Researcher: The target is a bacterial DUF4258 domain-containing protein, with this sequence: MAKIGWIEKIRHGFEADSVLYTRHAKIEMETEEFGRIFDNEVYEAVCKGEVIEEYPDDRPYPSVLILGMTTIARPLHIVCAYNADEDMAIVITVYQPDPELWIDFKRRKRS

The starting design is a 72-residue minibinder: QKSKREEKYERLRDFVLKFLGPVWLRAIAKRIRQAVDSENFEEDVIDLMKDFLPDDKFEEFAEEFRKYLASQ

This is the structural model for those sequences.
Amino acid sequence: MAKIGWIEKIRHGFEADSVLYTRHAKIEMETEEFGRIFDNEVYEAVCKGEVIEEYPDDRPYPSVLILGMTTIARPLHIVCAYNADEDMAIVITVYQPDPELWIDFKRRKRS
Amino acid sequence: QKSKREEKYERLRDFVLKFLGPVWLRAIAKRIRQAVDSENFEEDVIDLMKDFLPDDKFEEFAEEFRKYLASQ
């Protein structure tokens, strides 16, 4: 049985314009400490980035953490879920990872 | 010794975990803590979850949350 590739489904959602941004995610993008994050940056990061964590049992929908770099080398973390019933990607939150909390933007510092 | 504020946070967190997995919950953890300190606790939690969940999931949450508060 093939594994479900959530990143491929999420990217398809973005390419088909089947994406829901939660209002929470939009607020976080507007108020990001390191500067406002725009929709096109999220799109690029999702489509070209890498999955650094997977949460297949997350609720209400499975989700992934994506690390993507913008064209100006800005790192973004995107937590994105997939609603398989509606074939829709859901952007849960977006932020620029703080280097004080992350090693190479991929691994959480020990706490 | 846990404070009453911390116990209220823990009870709310445990209730919310019935609806959100840990990753979804972590995305709004700061706002959940702010709601614990709010004079409009019920309204702030409802508004937050309305902003965060798809409509059908929000309606399920809201109905159960009001029952939960009535039982506290």

How does it sit?

Modeller: Every structure and change in binding here comes from prediction, not measurement. The binder's second helix lays Val23 against target Tyr55 and Asp58, and Trp24 against the target's Asp58–Tyr61 loop, Ala81 and Ile92. Just before that helix, the backbone of binder Leu17 and Gly21 hydrogen-bonds to target Arg59. On the third helix, binder Asp51 forms a salt bridge with target Arg23, while Phe52 rests on target His24 and Ile92.

Researcher: What does Trp24→Tyr do in the binder's second helix?

Modeller: Predicted affinity rises sharply. Tyrosine gives up target Ala81 but keeps tryptophan's packing on Asp58, Arg59, Pro60 and Ile92, and its hydrogen bond to the Tyr61 backbone. Elsewhere, binder Asp47 gains a salt bridge with target Arg23, and binder Arg31 reaches target His24. The smaller ring may let the helices settle better. This design becomes the incumbent, the one that further substitutions build on.

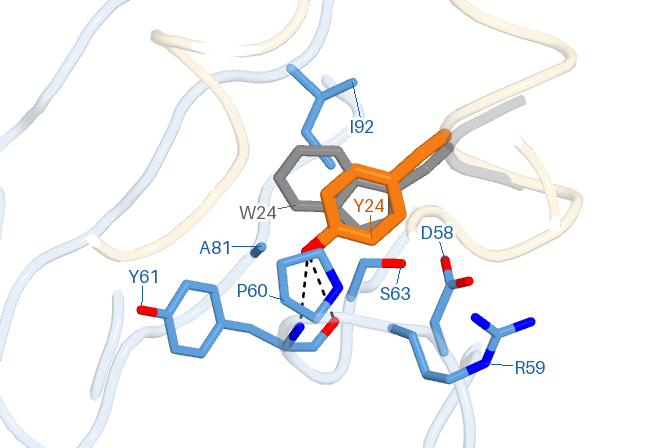
Trp24→Tyr beside target Asp58–Tyr61, Ala81 and Ile92, with the old side chain gray, the new one orange and target residues blue. In every panel, a dashed line is a polar contact in that particular model; the text goes by what most predictions agree on, which may be fewer bonds.

Researcher: And Arg31→Trp, further along that helix?

Modeller: The modelled interface deteriorates badly. Tryptophan keeps arginine's packing on target His24 and Ile27 and adds Glu28. However, binder Asp51 loses its salt bridge to target Arg23, and binder Lys18 and Asp47 lose backbone hydrogen bonds. Fitting the bulky ring may disturb the rest of this interface, and Arg31 stays.

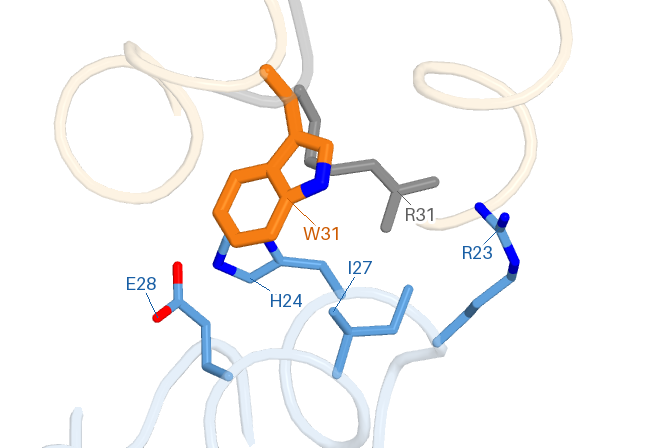
Arg31→Trp with target Arg23, His24, Ile27 and Glu28.

Researcher: What about Leu20→Gln with Gly21→Tyr, in the loop before the second helix?

Modeller: That design comes out far behind in the prediction, with no reliable pose. In the incumbent, Leu20 only grazes target Arg59 and Pro60, while Gly21 bonds backbone to backbone with Arg59. A large side chain could distort that turn, but the two substitutions cannot be separated.

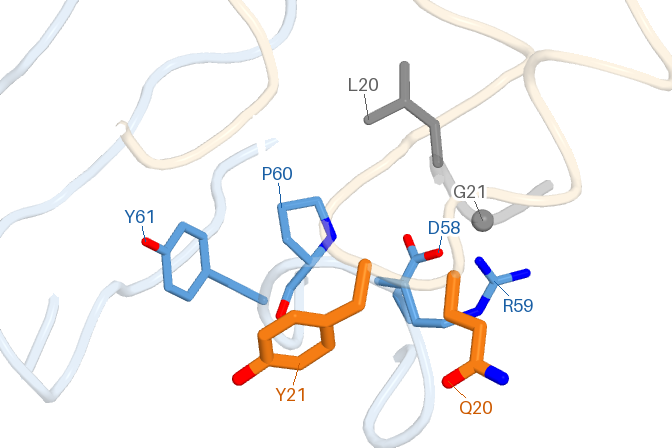
Leu20→Gln and Gly21→Tyr laid onto the earlier design's pose, near target Asp58–Tyr61.

Researcher: How does Leu20→Arg fare together with Arg26→Lys?

Modeller: The pair is predicted to weaken binding greatly, and the binder has no convincing placement. Arginine at 20 would bring a positive charge near target Arg59, which may be unfavorable. Lysine at 26 keeps the positive charge already lying near target Arg108. Both are set aside.

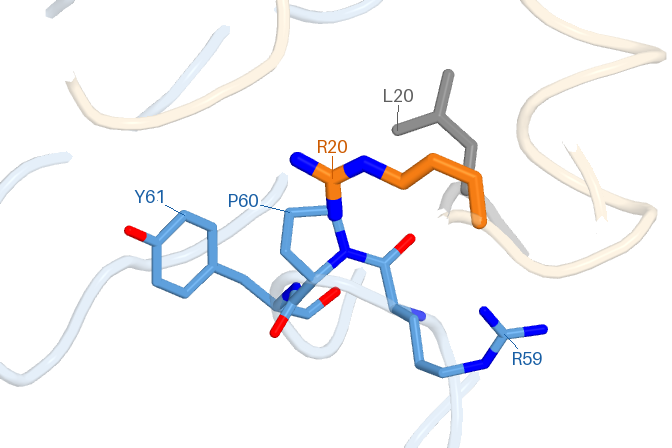
Leu20→Arg laid onto the earlier design's pose, near target Arg59, Pro60 and Tyr61.

Researcher: Suppose Arg26→Lys comes with Val23→Gly, both in the second helix.

Modeller: This combination is expected to enhance affinity. Valine's packing on target Tyr55 and Asp58 goes, but the backbone of binder residues 21, 23 and 24 now hydrogen-bonds to Asp58. Removing the side chain plausibly lets that carboxylate approach the start of the helix, where backbone NH groups need partners. Lys26 remains near target Arg108 and adds a hydrogen bond to Tyr55, while binder Tyr24 trades its Tyr61 bond for packing on Ala81. The credit belongs to the pair, and both enter the incumbent.

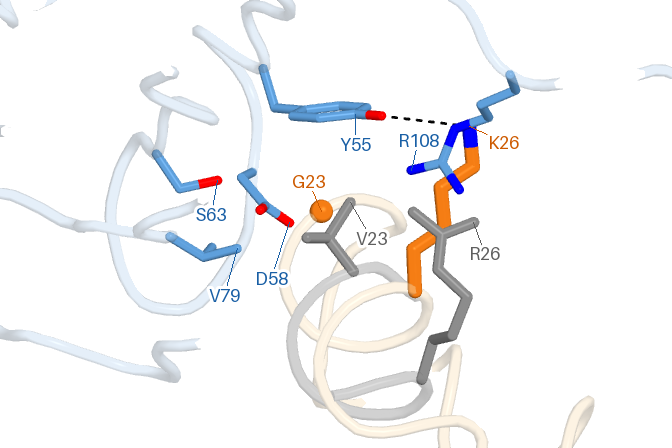
Val23→Gly and Arg26→Lys with target Tyr55, Asp58, Ser63, Val79 and Arg108.

Researcher: What happens with Pro22→His at the start of that helix?

Modeller: Predicted affinity falls. Proline hardly touches target Tyr55 and Asp58, whereas histidine packs on Tyr55 and bonds to Asp58 through its backbone. But binder Gly21 loses its own bond to Asp58, and Tyr24 leaves target Ala81. Proline's rigidity may help shape this turn, and it is retained.

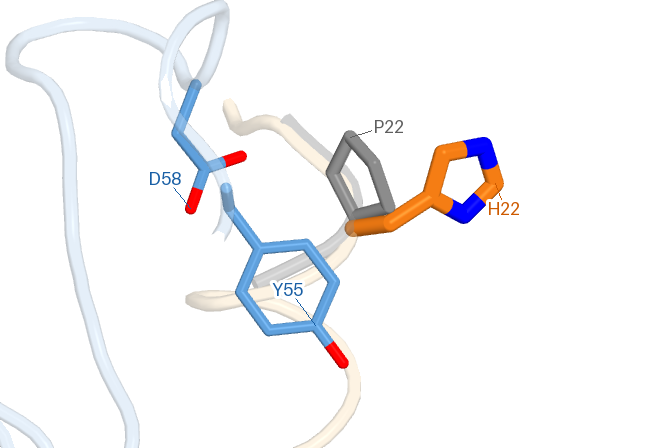
Pro22→His with target Tyr55 and Asp58.

Researcher: And Ala27→Leu in the second helix with Asp51→Thr in the third?

Modeller: They are expected to reduce affinity severely, leaving no dependable pose. Ala27 sits against target Val79, where leucine may not fit. Asp51 pairs with target Arg23 and hydrogen-bonds to the His24 backbone, and threonine lacks its charge. Either could be responsible, and neither is kept.

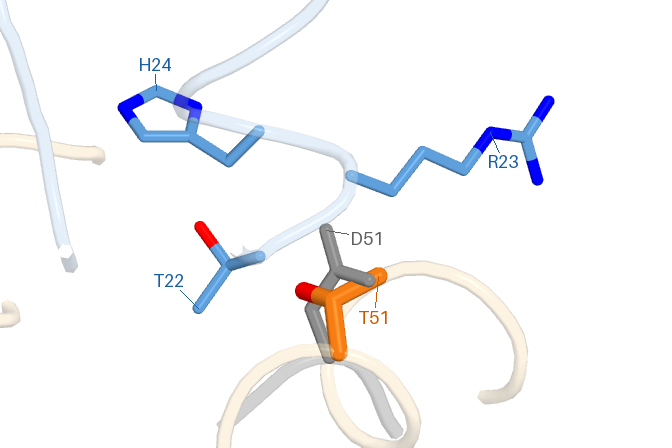
Asp51→Thr with target Thr22, Arg23 and His24.

Researcher: What does Leu20→Tyr do by itself?

Modeller: It is predicted to weaken binding drastically, and no trustworthy pose emerges. Leucine's slight contact with target Arg59 and Pro60 does not explain that. Perhaps it supports the binder's own loop in a way that a broad, polar-tipped ring cannot.

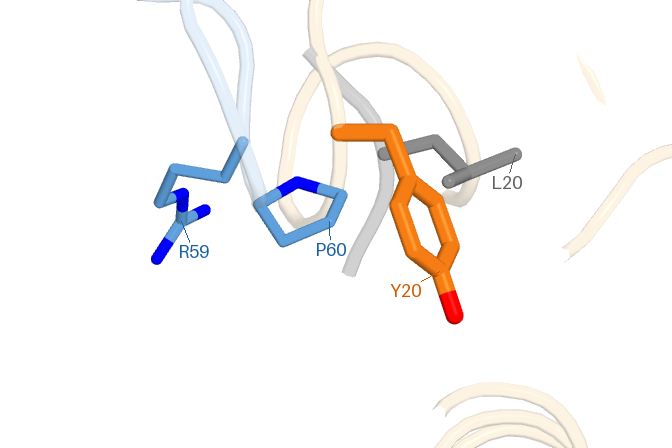
Leu20→Tyr with target Arg59 and Pro60.

Researcher: How about Phe52→Val in the third helix?

Modeller: Predicted affinity is about the same. Phenylalanine packs on target Thr22, His24 and Ile92, while valine reaches only His24. New interactions, including a salt bridge from binder Lys26 to target Glu53, may compensate. The incumbent keeps Phe52.

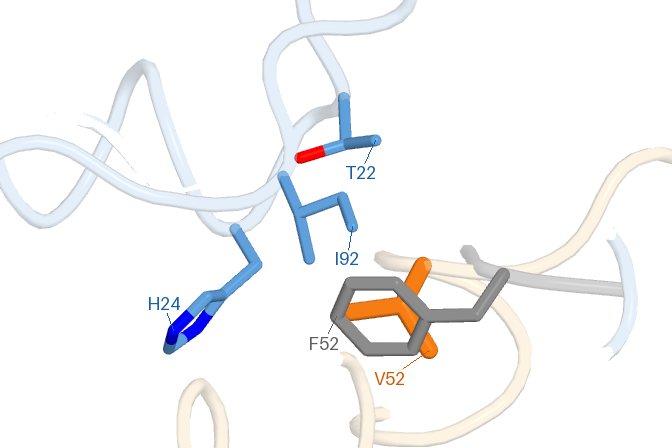
Phe52→Val with target Thr22, His24 and Ile92.

Researcher: What does Arg31→Trp do in the present incumbent?

Modeller: Here the modelled interface improves. Arginine hydrogen-bonds to and packs on target His24, whereas tryptophan packs across His24, Glu28 and Thr93. Binder Leu48 also reaches His24. Binder Asp51 again loses its salt bridge, but now gains packing on target Thr22 and a bond to the Arg23 backbone. This background differs from the earlier one by Gly23 and Lys26, which may seat the helix so that the ring fits. Trp31 is carried forward.

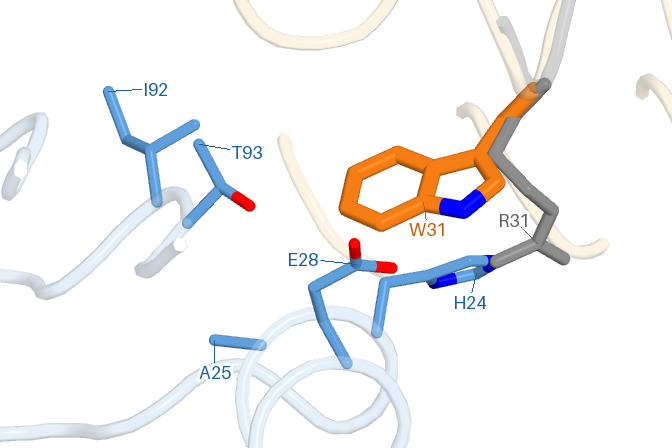
Arg31→Trp with target His24, Ala25, Glu28, Ile92 and Thr93.

Researcher: And Leu48→Val, in the third helix?

Modeller: The prediction shows no real change. The shorter valine only brushes target His24, and binder Trp31 exchanges target Thr93 for Ile27. Leucine's packing on His24 seems dispensable, but with nothing gained, Leu48 stays.

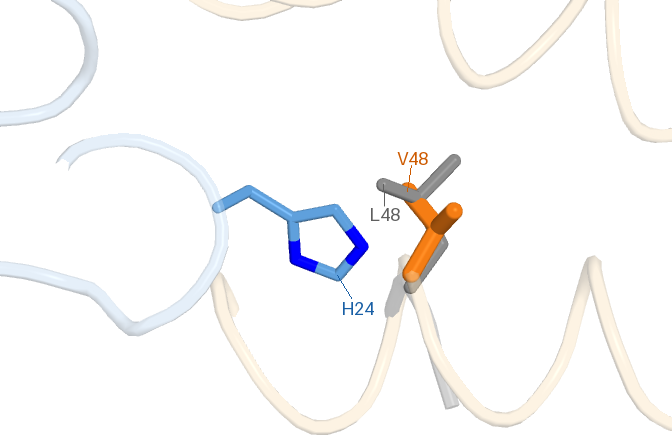
Leu48→Val with target His24.

Researcher: What about Phe19→Gln in the first helix with Gly23→Trp in the second?

Modeller: The design falls far behind in the prediction. Residue 19 makes little target contact either way. Trp23 keeps the backbone bond to target Asp58 and packs on Tyr55, Val79, Ile92 and Thr93. Yet the pose shifts, binder Leu17 loses its bond to target Arg59, and Gly21 loses both Asp58 and Arg59. The ring may push the loop out of register, though losing Phe19 could also unsettle the binder.

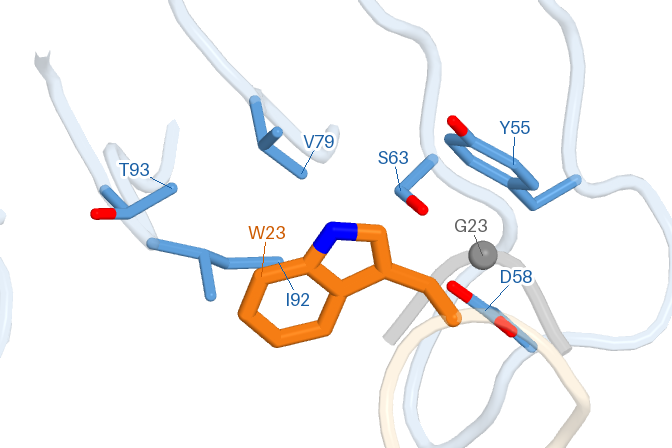
Gly23→Trp with target Tyr55, Asp58, Ser63, Val79, Ile92 and Thr93.

Researcher: How does Gly21→Ala fare in the loop?

Modeller: Predicted affinity drops steeply, and the pose becomes uncertain. Gly21 bonds to target Asp58 and Arg59 through its backbone. The turn probably needs a conformation or close approach that only glycine allows, which would also fit the earlier design containing Tyr21.

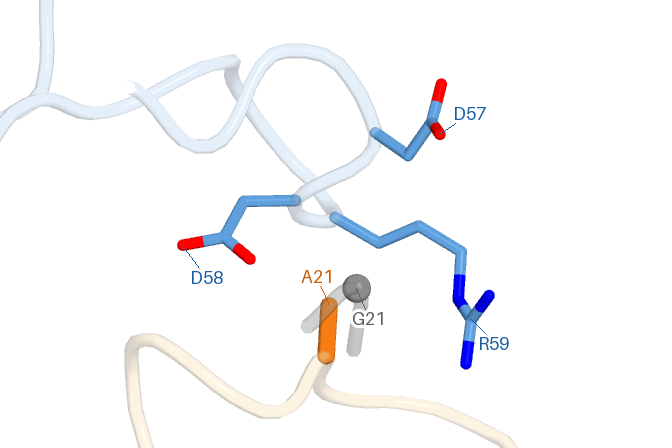
Gly21→Ala with target Asp57, Asp58 and Arg59.

Researcher: And Leu20→Met with Lys26→Glu?

Modeller: The modelled interface is about as good as before. Met20 gains a backbone bond to target Arg59. Glu26 turns the like-charge pairing with target Arg108 into a salt bridge, but gives up lysine's bond to Tyr55, and binder Lys30 loses its salt bridge to target Glu28. Gains and losses may cancel, and the incumbent stands. Methionine, greasy and flexible, appears to be an acceptable stand-in for Leu20.

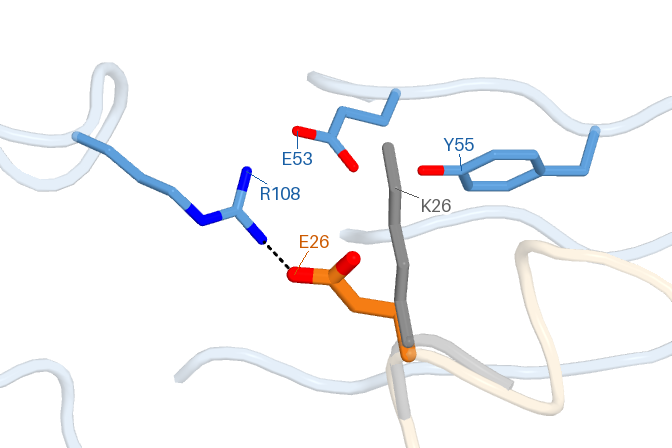
Lys26→Glu with target Glu53, Tyr55 and Arg108.

Researcher: What does Phe52→Ser do?

Modeller: It is expected to reduce affinity heavily, with no well-defined pose. Small, polar serine is a poor replacement for a ring covering target Thr22, His24 and Ile92. Since valine is tolerated in an earlier incumbent, hydrophobic character probably matters more here than aromaticity.

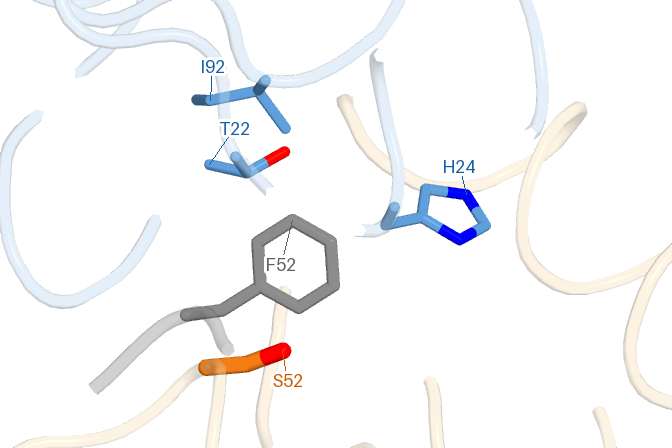
Phe52→Ser with target Thr22, His24 and Ile92.

Researcher: How about Leu48→Met with Asp51→Gln, both in the third helix?

Modeller: Together they are predicted to weaken binding substantially. Met48 loses steady contact with the target. Asp51 nestles against target Thr22, Arg23 and His24, hydrogen-bonding to the backbone of the latter two, while glutamine holds only His24. Binder Leu17 and Gly21 also lose their bonds to the target loop. A short carboxylate likely suits the exposed backbone at the start of this target helix, although Met48 may share the blame.

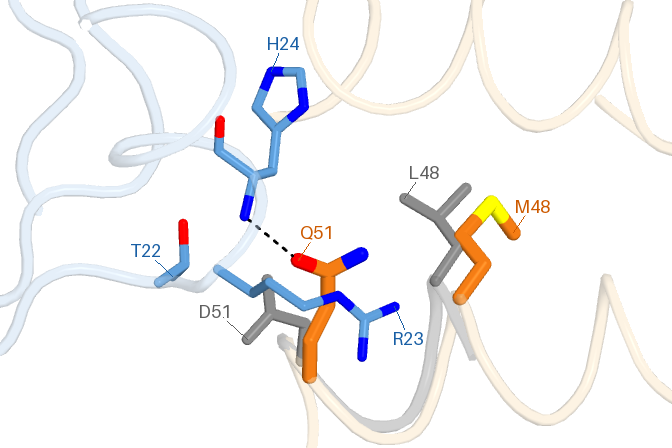
Asp51→Gln and Leu48→Met with target Thr22, Arg23 and His24.

Researcher: And Ile46→Leu in the same helix?

Modeller: Predicted affinity barely moves. Neither side chain makes lasting contact with the target, and the two are chemically similar. Ile46 stays.

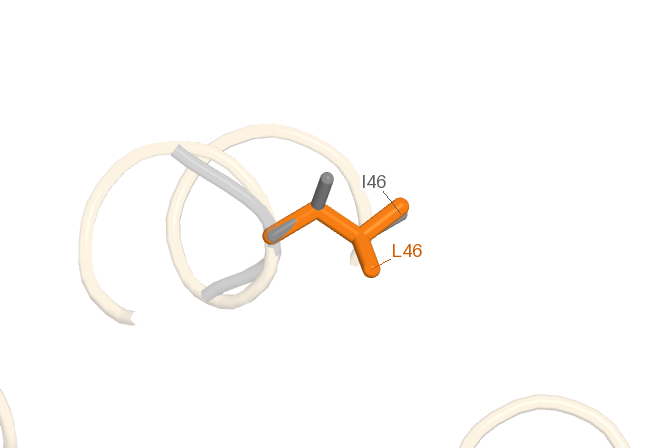
Ile46→Leu, with no target residue close enough to be drawn.

Researcher: Which design is best overall?

Modeller: The one carrying Val23→Gly, Trp24→Tyr, Arg26→Lys and Arg31→Trp. It comes out far ahead of the start in the prediction, with a confidently modelled interface. Its sequence is: QKSKREEKYERLRDFVLKFLGPGYLKAIAKWIRQAVDSENFEEDVIDLMKDFLPDDKFEEFAEEFRKYLASQ

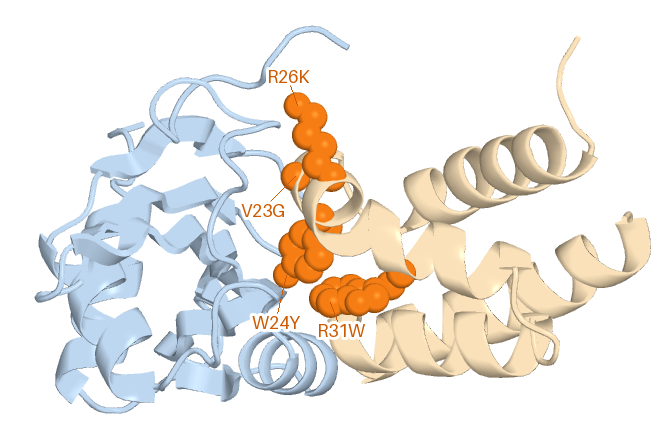
The whole final complex, with the target pale blue, the binder pale orange and side chains that differ from the start as orange spheres.

Researcher: So what does this target want from a binder?

Modeller: The predictions favor a grip on two sites. At the target's Asp58–Pro60 loop, they favor close backbone hydrogen bonding, with glycine at binder position 21, proline at 22 and tyrosine at 24, whose ring extends to target Ala81 and Ile92. Gly23 with Lys26 is favored as a pair, though a design with glutamate at 26 does about as well.

Around target Thr22, Arg23 and His24, they favor aspartate at binder position 51 and a hydrophobic side chain at 52. Tryptophan at 31 helps cover target His24, but only in the background with Gly23 and Lys26. Positions 46 and 48 tolerate the modest aliphatic swaps tried alone.

The predictions argue against a side chain at 21, serine at 52 and tyrosine at 20, where leucine or methionine serves. On the weaker evidence of paired substitutions, they also disfavor glutamine or arginine at 20, bulk at 23 or 27, and replacing Asp51. Above all, they warn against extra packing that costs the backbone hydrogen bonds to target Asp58 and Arg59.